Nanobody variants against a Bacteroidota cyclic nucleotide-binding domain-containing protein

An arginine on a helix near the target's N-terminus marks this site, meeting the binder through its charge, its long side chain and its backbone. The target is a cyclic nucleotide-binding domain-containing protein from Bacteroidota, possibly a single domain of it, and the binder is a 123-residue nanobody. All structures and outcomes here are computed predictions that no measurement has verified.

Target sequence: MRNALSAIDRYYKLSNQSKNLIIDEMEAFRMKKGEVLIQEHSPSPYLFFIEKGAVKNHYIDEKGNKQVVWFGFEGDICFSLNSYINMSYMHETTELIEDSLFYRVKISHVKALYSDYCDWANWGRCFIENVFVKTVKELDEYKALSAKEKYLSLIGNNLNVKKRVPLKDIASYLGVSPVTISRLRKELENEEPISH

Starting nanobody: EVQLLESGGGEVQPGGSLRLSCAASGFIFRFETMSWYRQAPGKQREWVSTIMLYDITYYAESVKGRFTISRDNAKNTLYLQMSSLRAEDTAVYYCAKLLNEGFRATEEEDAYWGQGTLVTVKP

Backbone model:
């Protein structure tokens, strides 16, 4: 559970006693590549901590095309925003890119922690503040950056994307064609100094 | 390649002030989450402060009100203004570019790290 504990520590410092309040309610489980963790149009009353593996979020547009909106790796938290906030929202599906190990906890339990403990309330605030700022960053980058710059920002902020995510999913996430990503990779390889 | 170079460390008397700088290159500076860390001899590396997009800032409780994180996006430079310095602030201070979700790196691979700059507060 090293990566789940690391994820908790990234948002607010909690004592070991405080962390046990969520750990004691966690369930471990495994899923295989291609399986669906969170199904569109279905309630999902859990936070999912990625201990090992990788996932993607996508929706199906009106033309039937898969549109990727997020990637998750070890130490990331997957959840349904609608279930978390109790708001009507555009639906997304969370699908496994790799065989994965998760820890899950009920959102209702986490919200009870927010109500009962000041440090958990601060954790929840910092968690959502981080999600919001990262979302604004992605929006601003999409508007301000070239396709090459967007790609470099994506792989520079997540070392796993280049290595673990299929090229078609990267292209979908960035709103460009797979040919465009393939070309950008070739251009960057020619610009890199020879190493090894 | 990401490069981070800290400067501005030195010796000060208690109650004194210092301003640390971190020159950054190899990425689009204005979009990235940047942090300061410190490590006293024989102790674990400790989170000090984080600055995010639109200069949204966070501070460790031990430095709130005494330290100010800022940056100059035109110069690709991160700053830490330290005031009311105490002996407990003696450490090597590290600039970091965060790679993960959240406000701080919990593992070495969660950030790119600078070489560090030594701050000594005389007893």
């Amino acid at each position: 559970m090293r990566n789940a504990l690391s994820a908790i520590d990234r948002y607010y410092k909690l004592s070991n006693q405080s962390k046990n309040l969520i750990i004691d309610e966690m369930e471990a489980f495994r899923m295989k590549k291609g399986e669906v963790l969170i199904q569109e149009h279905s309630p999902s009353p859990y936070l999912f901590f990625i201990e090992k593996g990788a996932v993607k979020n996508h929706y199906i547009d009106e033309k039937g095309n898969k549109q990727v909106v997020w990637f998750g790796f070890e130490g990331d938290i997957c959840f349904s925003l609608n279930s978390y906030i109790n708001m009507s929202y555009m639906h997304e599906t969370t699908e496994l890119i790799e065989d994965s190990l998760f820890y899950r906890v009920k959102i209702s339990h986490v919200k009870a922690l927010y109500s009962d403990y000041c440090d958990w309330a601060n954790w929840g605030r910092c968690f959502i503040e981080n999600v919001f700022v990262k979302t604004v960053k992605e929006l601003d980058e999409y508007k301000a950056l070239s396709a090459k710059e967007k790609y470099l920002s994506l792989i520079g902020n997540n070392l796993n994307v280049k290595k673990r995510v299929p090229l078609k999913d990267i292209a979908s996430y960035l709103g460009v064609s797979p040919v465009t990503i393939s070309r950008l990779r070739k251009e960057l390889e020619n610009e890199e100094p020879i190493s090894h | 390649e990401v490069q981070l170079l800290e400067s501005g460390g030195g010796e000060v008397q208690p109650g004194g002030s210092l301003r640390l700088s971190c020159a950054a290159s190899g990425f689009i500076f204005r979009f990235e989450t940047m942090s300061w860390y410190r490590q006293a001899p024989g102790k674990q590396r400790e989170w000090v402060s984080t600055i995010m997009l639109y200069d949204i800032t966070y501070y460790a409780e031990s430095v709130k009100g005494r330290f100010t994180i800022s940056r100059d996006n035109a110069k690709n430079t991160l700053y830490l203004q330290m005031s009311s310095l105490r002996a407990e602030d003696t450490a090597v201070y590290y600039c970091a570019k965060l790679l993960n979700e959240g406000f701080r790196a919990t593992e070495e691979e969660d950030a790119y790290w600078g070489q560090g700059t030594l701050v000594t507060v005389k007893p």

Numbering is sequential along each chain and follows no antibody scheme. Initially, CDR1 and CDR2 lie mainly against the target from Glu129 to Leu145, while CDR3 reaches its Asn130, Asn157 and the helix bearing that arginine, Arg10. Each variant is compared with the baseline, the best design so far. All mutations are in the binder.

Compared with the baseline, the binder carrying Glu32Ile shows a predicted loss of affinity. In CDR1, Glu32 forms a salt bridge with target Lys137 and a hydrogen bond to Asn157, although it lies near the like-charged Glu141. The variant cannot be placed reliably on the target, but a hydrocarbon side chain probably suits these polar surroundings poorly.

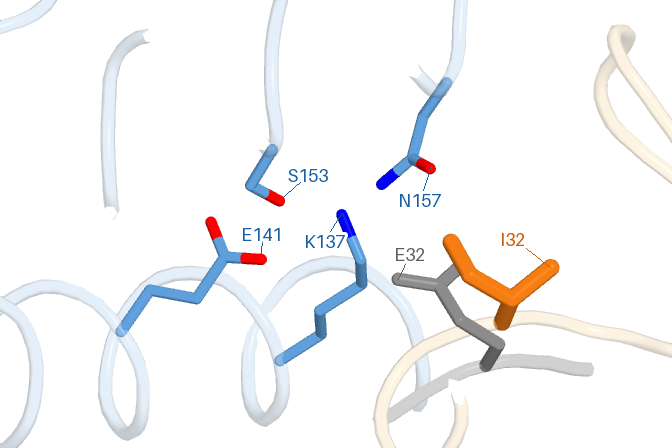
Glu32Ile near target Lys137, Glu141 and Asn157, with the old side chain gray, the new one orange and target residues blue. Here and below, any dashes link polar atoms that lie close in one sampled model; a bond that most other predictions lack is treated as absent in the text.

Asn100Tyr+Glu109Asp is predicted to be affinity-reducing. In the baseline CDR3, Asn100 rests against target Arg10 and Glu109 pairs with target Arg2. The variant's binding geometry is uncertain, so neither the bulky ring nor the shortened acid can be singled out.

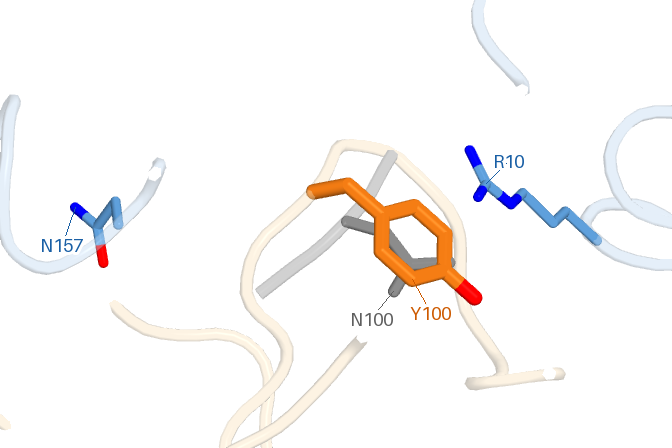
Asn100Tyr with target Arg10 and Asn157.

Against the baseline, the Asn100Lys variant wins on predicted affinity and is carried forward. Lysine stays against target Arg10 and adds a hydrogen bond to the backbone of Glu74. Binder Glu101 gains a backbone hydrogen bond to target Arg10 and a salt bridge with Lys134, while binder Asp110 loses its salt bridge to Arg10. Lysine's reach and the new contacts beside it probably outweigh that loss.

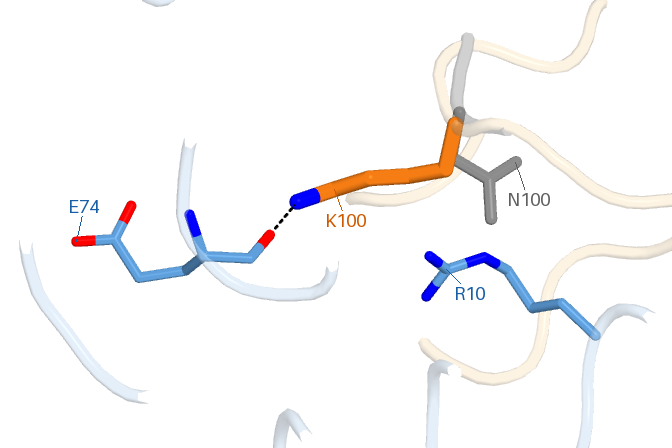
Asn100Lys with target Arg10 and Glu74.

The binder carrying Phe103Val shows a computed gain in affinity and becomes the baseline. This CDR3 phenylalanine touches target Tyr11, Cys126 and Asn130. Valine keeps the Tyr11 contact and the main-chain hydrogen bond with target Arg10, and binder Arg104 now bonds to the same backbone. The smaller side chain may let the loop settle closer to the helix.

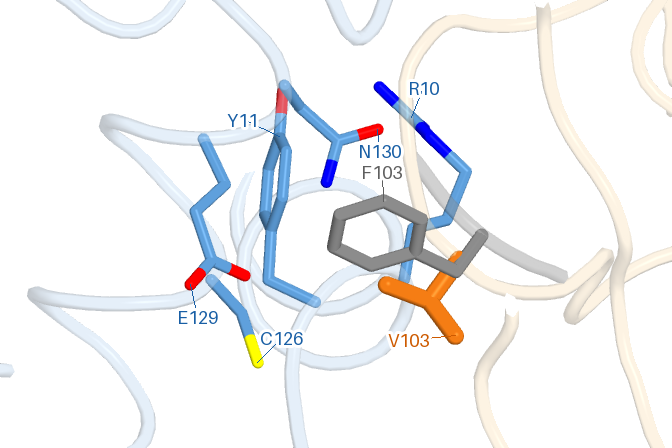
Phe103Val with target Arg10, Tyr11, Cys126 and Asn130.

Leu53Gln+Asp110Glu is modelled as affinity-neutral and is not kept. In CDR2, glutamine trades leucine's contact with target Val136 for a hydrogen bond to Asp140. In CDR3, the longer Glu110 turns marginal contacts into a hydrogen bond to target Ser6 and a salt bridge with Arg10. These polar bonds may only repay the cost of displacing water.

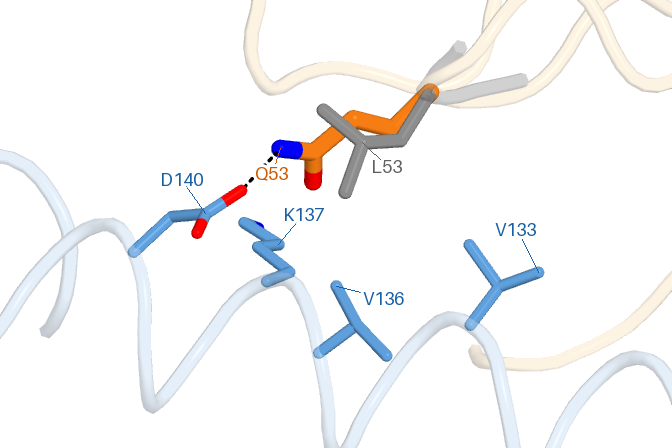
Leu53Gln with target Val136, Lys137 and Asp140.

The Ile28Arg variant loses to the baseline on predicted affinity. Ile28 of CDR1 lies against target Leu145 and Glu149, and arginine retains only Leu145. Binder Phe31 also loses touch with Leu145, and binder Tyr54 loses its hydrogen bond to target Asp140, suggesting that the long, charged side chain unsettles the surrounding fit.

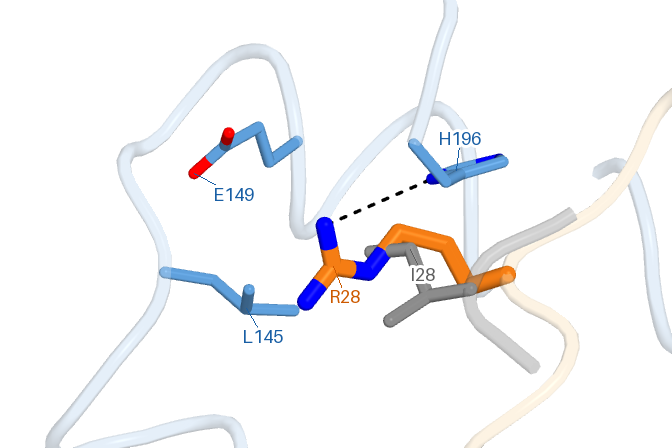
Ile28Arg with target Leu145 and Glu149.

The binder carrying Met52Trp+Leu53Trp shows a large predicted loss of affinity. In CDR2, Met52 contacts target Asn130 and Val133, and Leu53 contacts target Val136 and Lys137. The tryptophans keep these partners and add Glu129 and Asp140, respectively. However, binder Lys100 and Glu101 now lie near like charges on target Arg10 and Asp76, so the added bulk may shift the binder unfavorably.

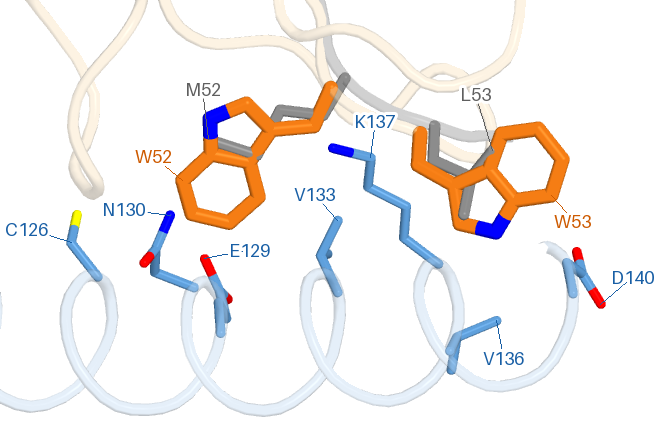
Met52Trp+Leu53Trp with target Glu129, Asn130, Val133, Val136, Lys137 and Asp140.

Met52Leu+Asp55Gly is predicted to be affinity-enhancing, and both mutations are kept. Leu52 preserves methionine's contacts, and position 55 has no stable target contact before or after. Binder Leu53 and Tyr54 gain contact with target Val133, and the backbone of binder Phe31 bonds to target Lys137. Leu53 leaves target Val136, while binder Glu32 loses both its salt bridge and its closeness to target Glu141. CDR2 may be seating better, through either mutation or both.

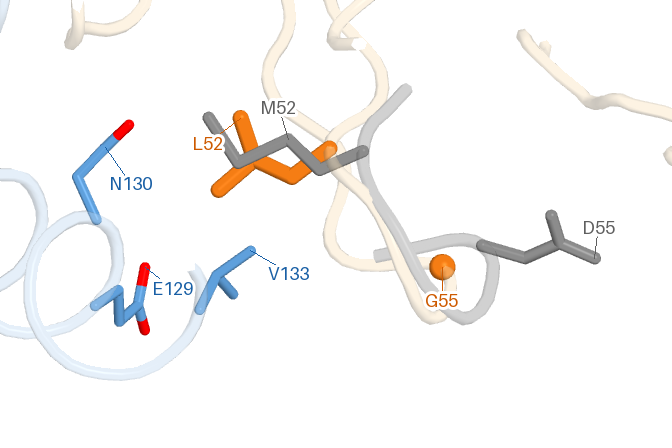
Met52Leu+Asp55Gly with target Glu129, Asn130 and Val133.

The Leu53Pro+Glu107Tyr variant wins on computed affinity and becomes the baseline. Pro53 stays on target Val133 but leaves Lys137. In CDR3, Tyr107 replaces a salt bridge to target Arg2 with packing against Arg2 and Ser6, and binder Thr106 shifts from target Asp9 and Arg10 toward Ser6, bonding to its backbone. Proline may stiffen CDR2 usefully, although its effect is not isolated.

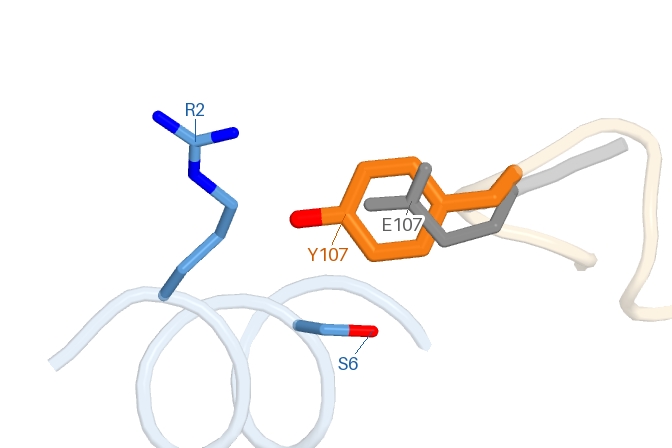
Glu107Tyr with target Arg2 and Ser6.

The binder carrying Tyr54Glu+Lys100Gln shows a large loss of modelled affinity. Tyr54 of CDR2 covers target Val133, Val136 and Lys137 and hydrogen-bonds to Asp140. Glutamate keeps the valine contacts but puts a negative charge beside that aspartate. Gln100 retains lysine's contacts, which makes repulsion at position 54 the likelier cause, though losing lysine's charge may contribute.

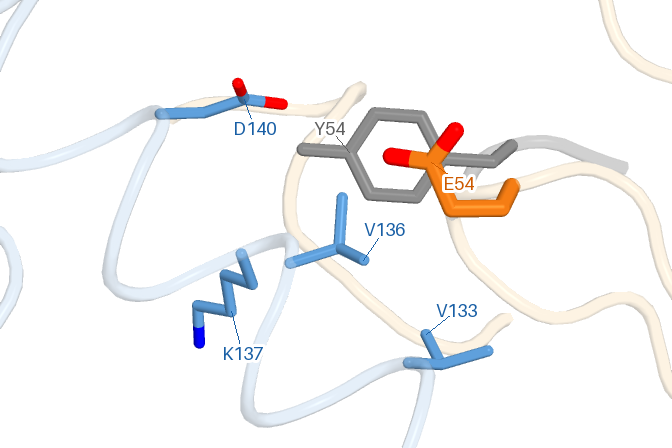
Tyr54Glu with target Val133, Val136, Lys137 and Asp140.

Tyr54Met+Leu99Phe is predicted to be affinity-reducing. Met54 lies against target Phe132, Val133 and Val136, without tyrosine's Lys137 contact or Asp140 bond. In CDR3, Phe99 rests on target Asn157, which leucine only grazes, and binder Lys100 gains a salt bridge with target Asp76. These additions may not compensate for the missing tyrosine.

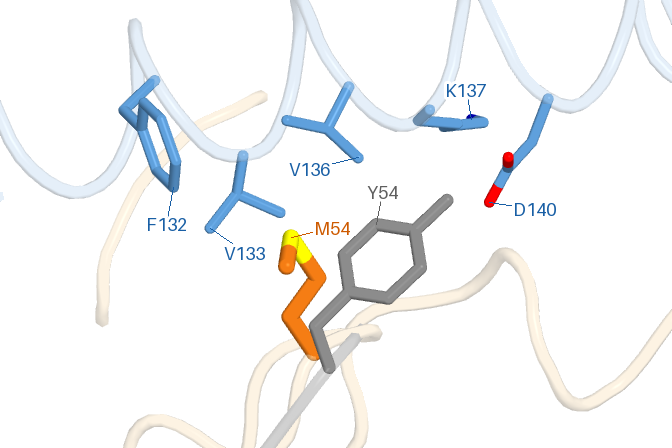
Tyr54Met with target Phe132, Val133, Val136 and Asp140.

Against the baseline, the Tyr54Phe+Gly102Asn variant loses heavily on predicted affinity. Phe54 lacks the hydroxyl that bonds to target Asp140 and also leaves Val133. In CDR3, Asn102 keeps glycine's backbone bond to target Asn130 but sets a side chain against Arg10. Binder Lys100 and Glu101 lose their hydrogen bonds to target Glu74 and Arg10, forming salt bridges with Asp76 and Lys137 instead. Either mutation could be responsible.

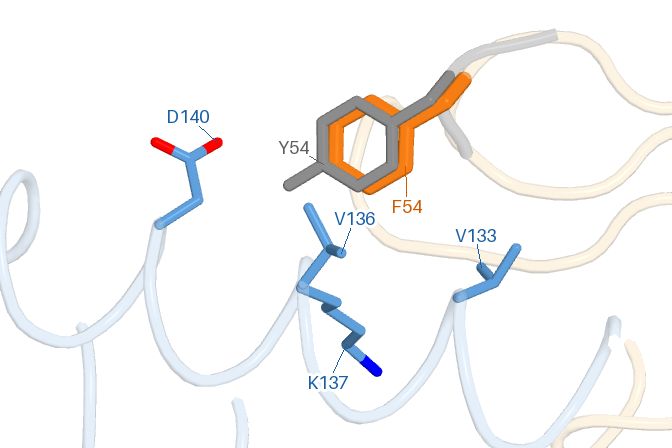
Tyr54Phe with target Val133, Val136, Lys137 and Asp140.

The binder carrying Arg104Gln+Tyr107Asp shows essentially no change in predicted affinity, so the baseline stands. Gln104 gives up arginine's packing against target Arg10 but keeps the main-chain bond. Asp107 only brushes target Ser6, where tyrosine covers both Ser6 and Arg2. Neither baseline side chain appears essential.

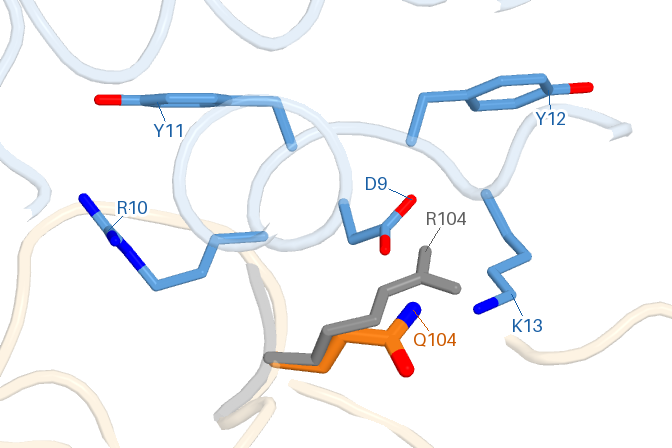
Arg104Gln with target Asp9, Arg10 and Tyr11.

Tyr112Ala is computed to be affinity-neutral and is not retained. This tyrosine at the end of CDR3 only skims target Gly156 and Leu159, and alanine makes no lasting contact. The ring evidently adds little to the interface.

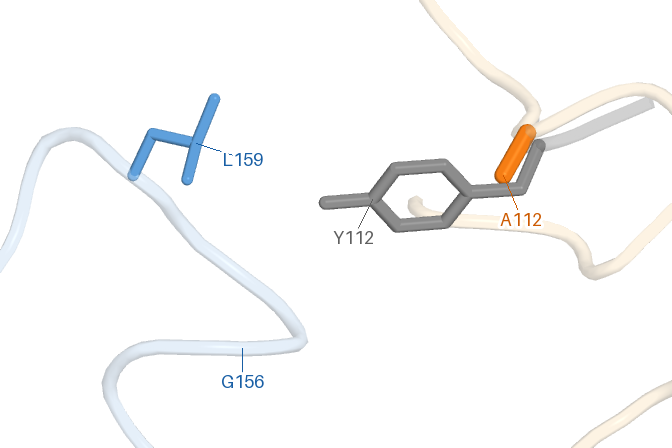
Tyr112Ala with target Gly156 and Leu159.

The Phe31Val+Lys97Thr variant loses by a wide margin on predicted affinity. Phe31 of CDR1 spans target Lys137, Asp140, Glu141 and Leu145, while Lys97 of CDR3 hydrogen-bonds to target Asn157. No dependable structure of the variant complex emerges. Both shorter side chains may fail to reach their partners, but their effects cannot be separated.

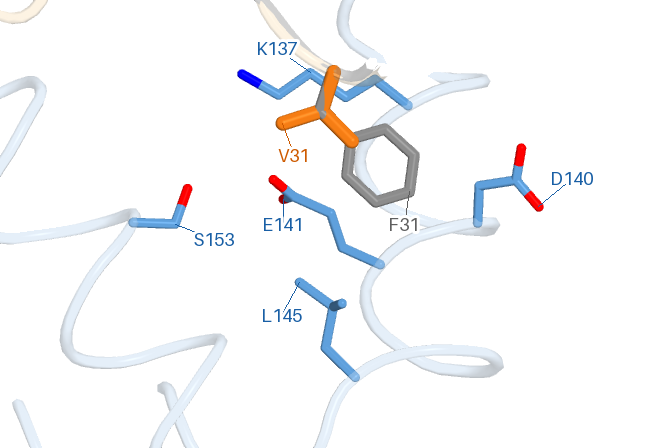
Phe31Val, superimposed on the baseline pose, with target Lys137, Asp140, Glu141 and Leu145.

The binder carrying Glu101His+Gly102Asp shows a large computed loss of affinity. Glu101 bonds through its backbone to target Arg10 and lies against Tyr11 and Asn130, whereas histidine contacts Lys137 instead. Asp102 gains a salt bridge with target Arg10 and a hydrogen bond to Tyr11 but loses glycine's backbone bond to Asn130. The new side-chain bonds seem a poor substitute for the loop's original seating.

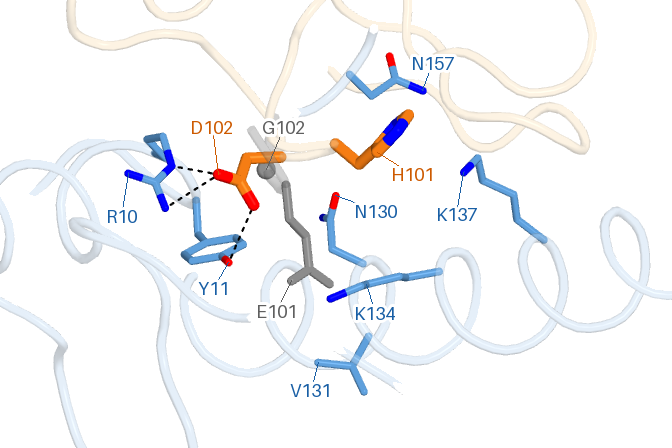
Glu101His+Gly102Asp with target Arg10, Tyr11, Asn130 and Lys137.

Tyr107Asp alone is predicted to be affinity-neutral, and the baseline is unchanged. Aspartate exchanges the ring's packing against target Arg2 and Ser6 for a salt bridge with Arg2. Binder Thr106 regains target Asp9 and Arg10 while losing its bond to the Ser6 backbone. The two arrangements appear about equivalent.

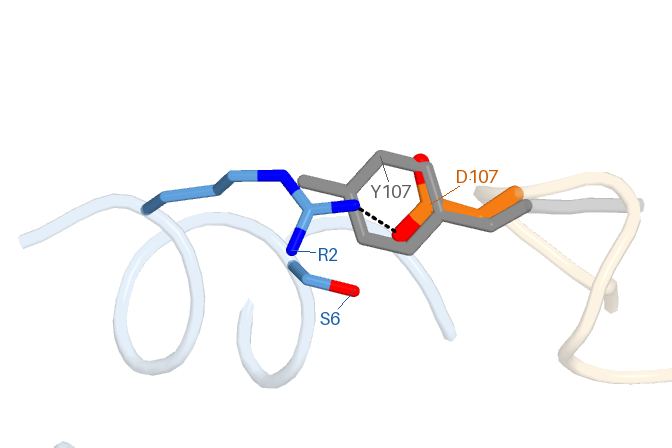
Tyr107Asp with target Arg2 and Ser6.

Against the baseline, the Glu32Asp+Lys100Ile variant loses on modelled affinity. Asp32 preserves the hydrogen bond to target Asn157. Ile100 still touches target Arg10, but its side chain cannot bond to Glu74. Binder Glu101 and Gly102 also lose their backbone bonds to the target, which points toward position 100 without isolating it.

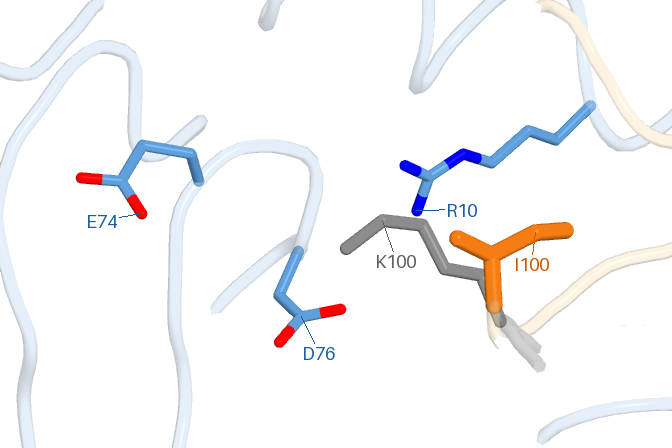
Lys100Ile with target Arg10, Glu74 and Asp76.

The best design overall carries Met52Leu+Leu53Pro+Asp55Gly+Asn100Lys+Phe103Val+Glu107Tyr. Its predicted affinity is far better than that of the starting nanobody, and its interface is modelled with confidence.

Final nanobody: EVQLLESGGGEVQPGGSLRLSCAASGFIFRFETMSWYRQAPGKQREWVSTILPYGITYYAESVKGRFTISRDNAKNTLYLQMSSLRAEDTAVYYCAKLLKEGVRATYEEDAYWGQGTLVTVKP

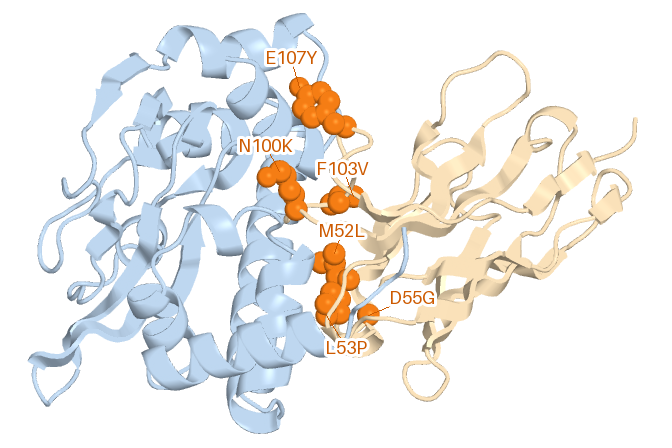
The final complex, with the target pale blue, the binder pale orange and side chains that differ from the start as orange spheres.

The predictions favor a CDR3 whose backbone bonds to target Arg10 and Asn130. In the binder, this goes with a lysine at 100 that reaches the backbone of target Glu74, glutamate at 101, glycine at 102 and a compact valine at 103. Binder positions 104, 107 and 112 appear more tolerant.

Along the target surface from Val133 to Leu145, the predictions favor a binder with nonpolar Ile28, aromatic Phe31, modestly sized Leu52 and Pro53, and a Tyr54 that offers both a ring and a hydroxyl for target Asp140. Polar side chains at binder positions 32 and 97 engage target Asn157. Much of the evidence comes from paired mutations, but it argues against tryptophans at 52 and 53, replacing Tyr54, adding a side chain at 102, shortening 31 and 97 together, arginine at 28 and isoleucine at 32. Extra salt bridges are not expected to help when they cost the CDR3 backbone its hydrogen bonds.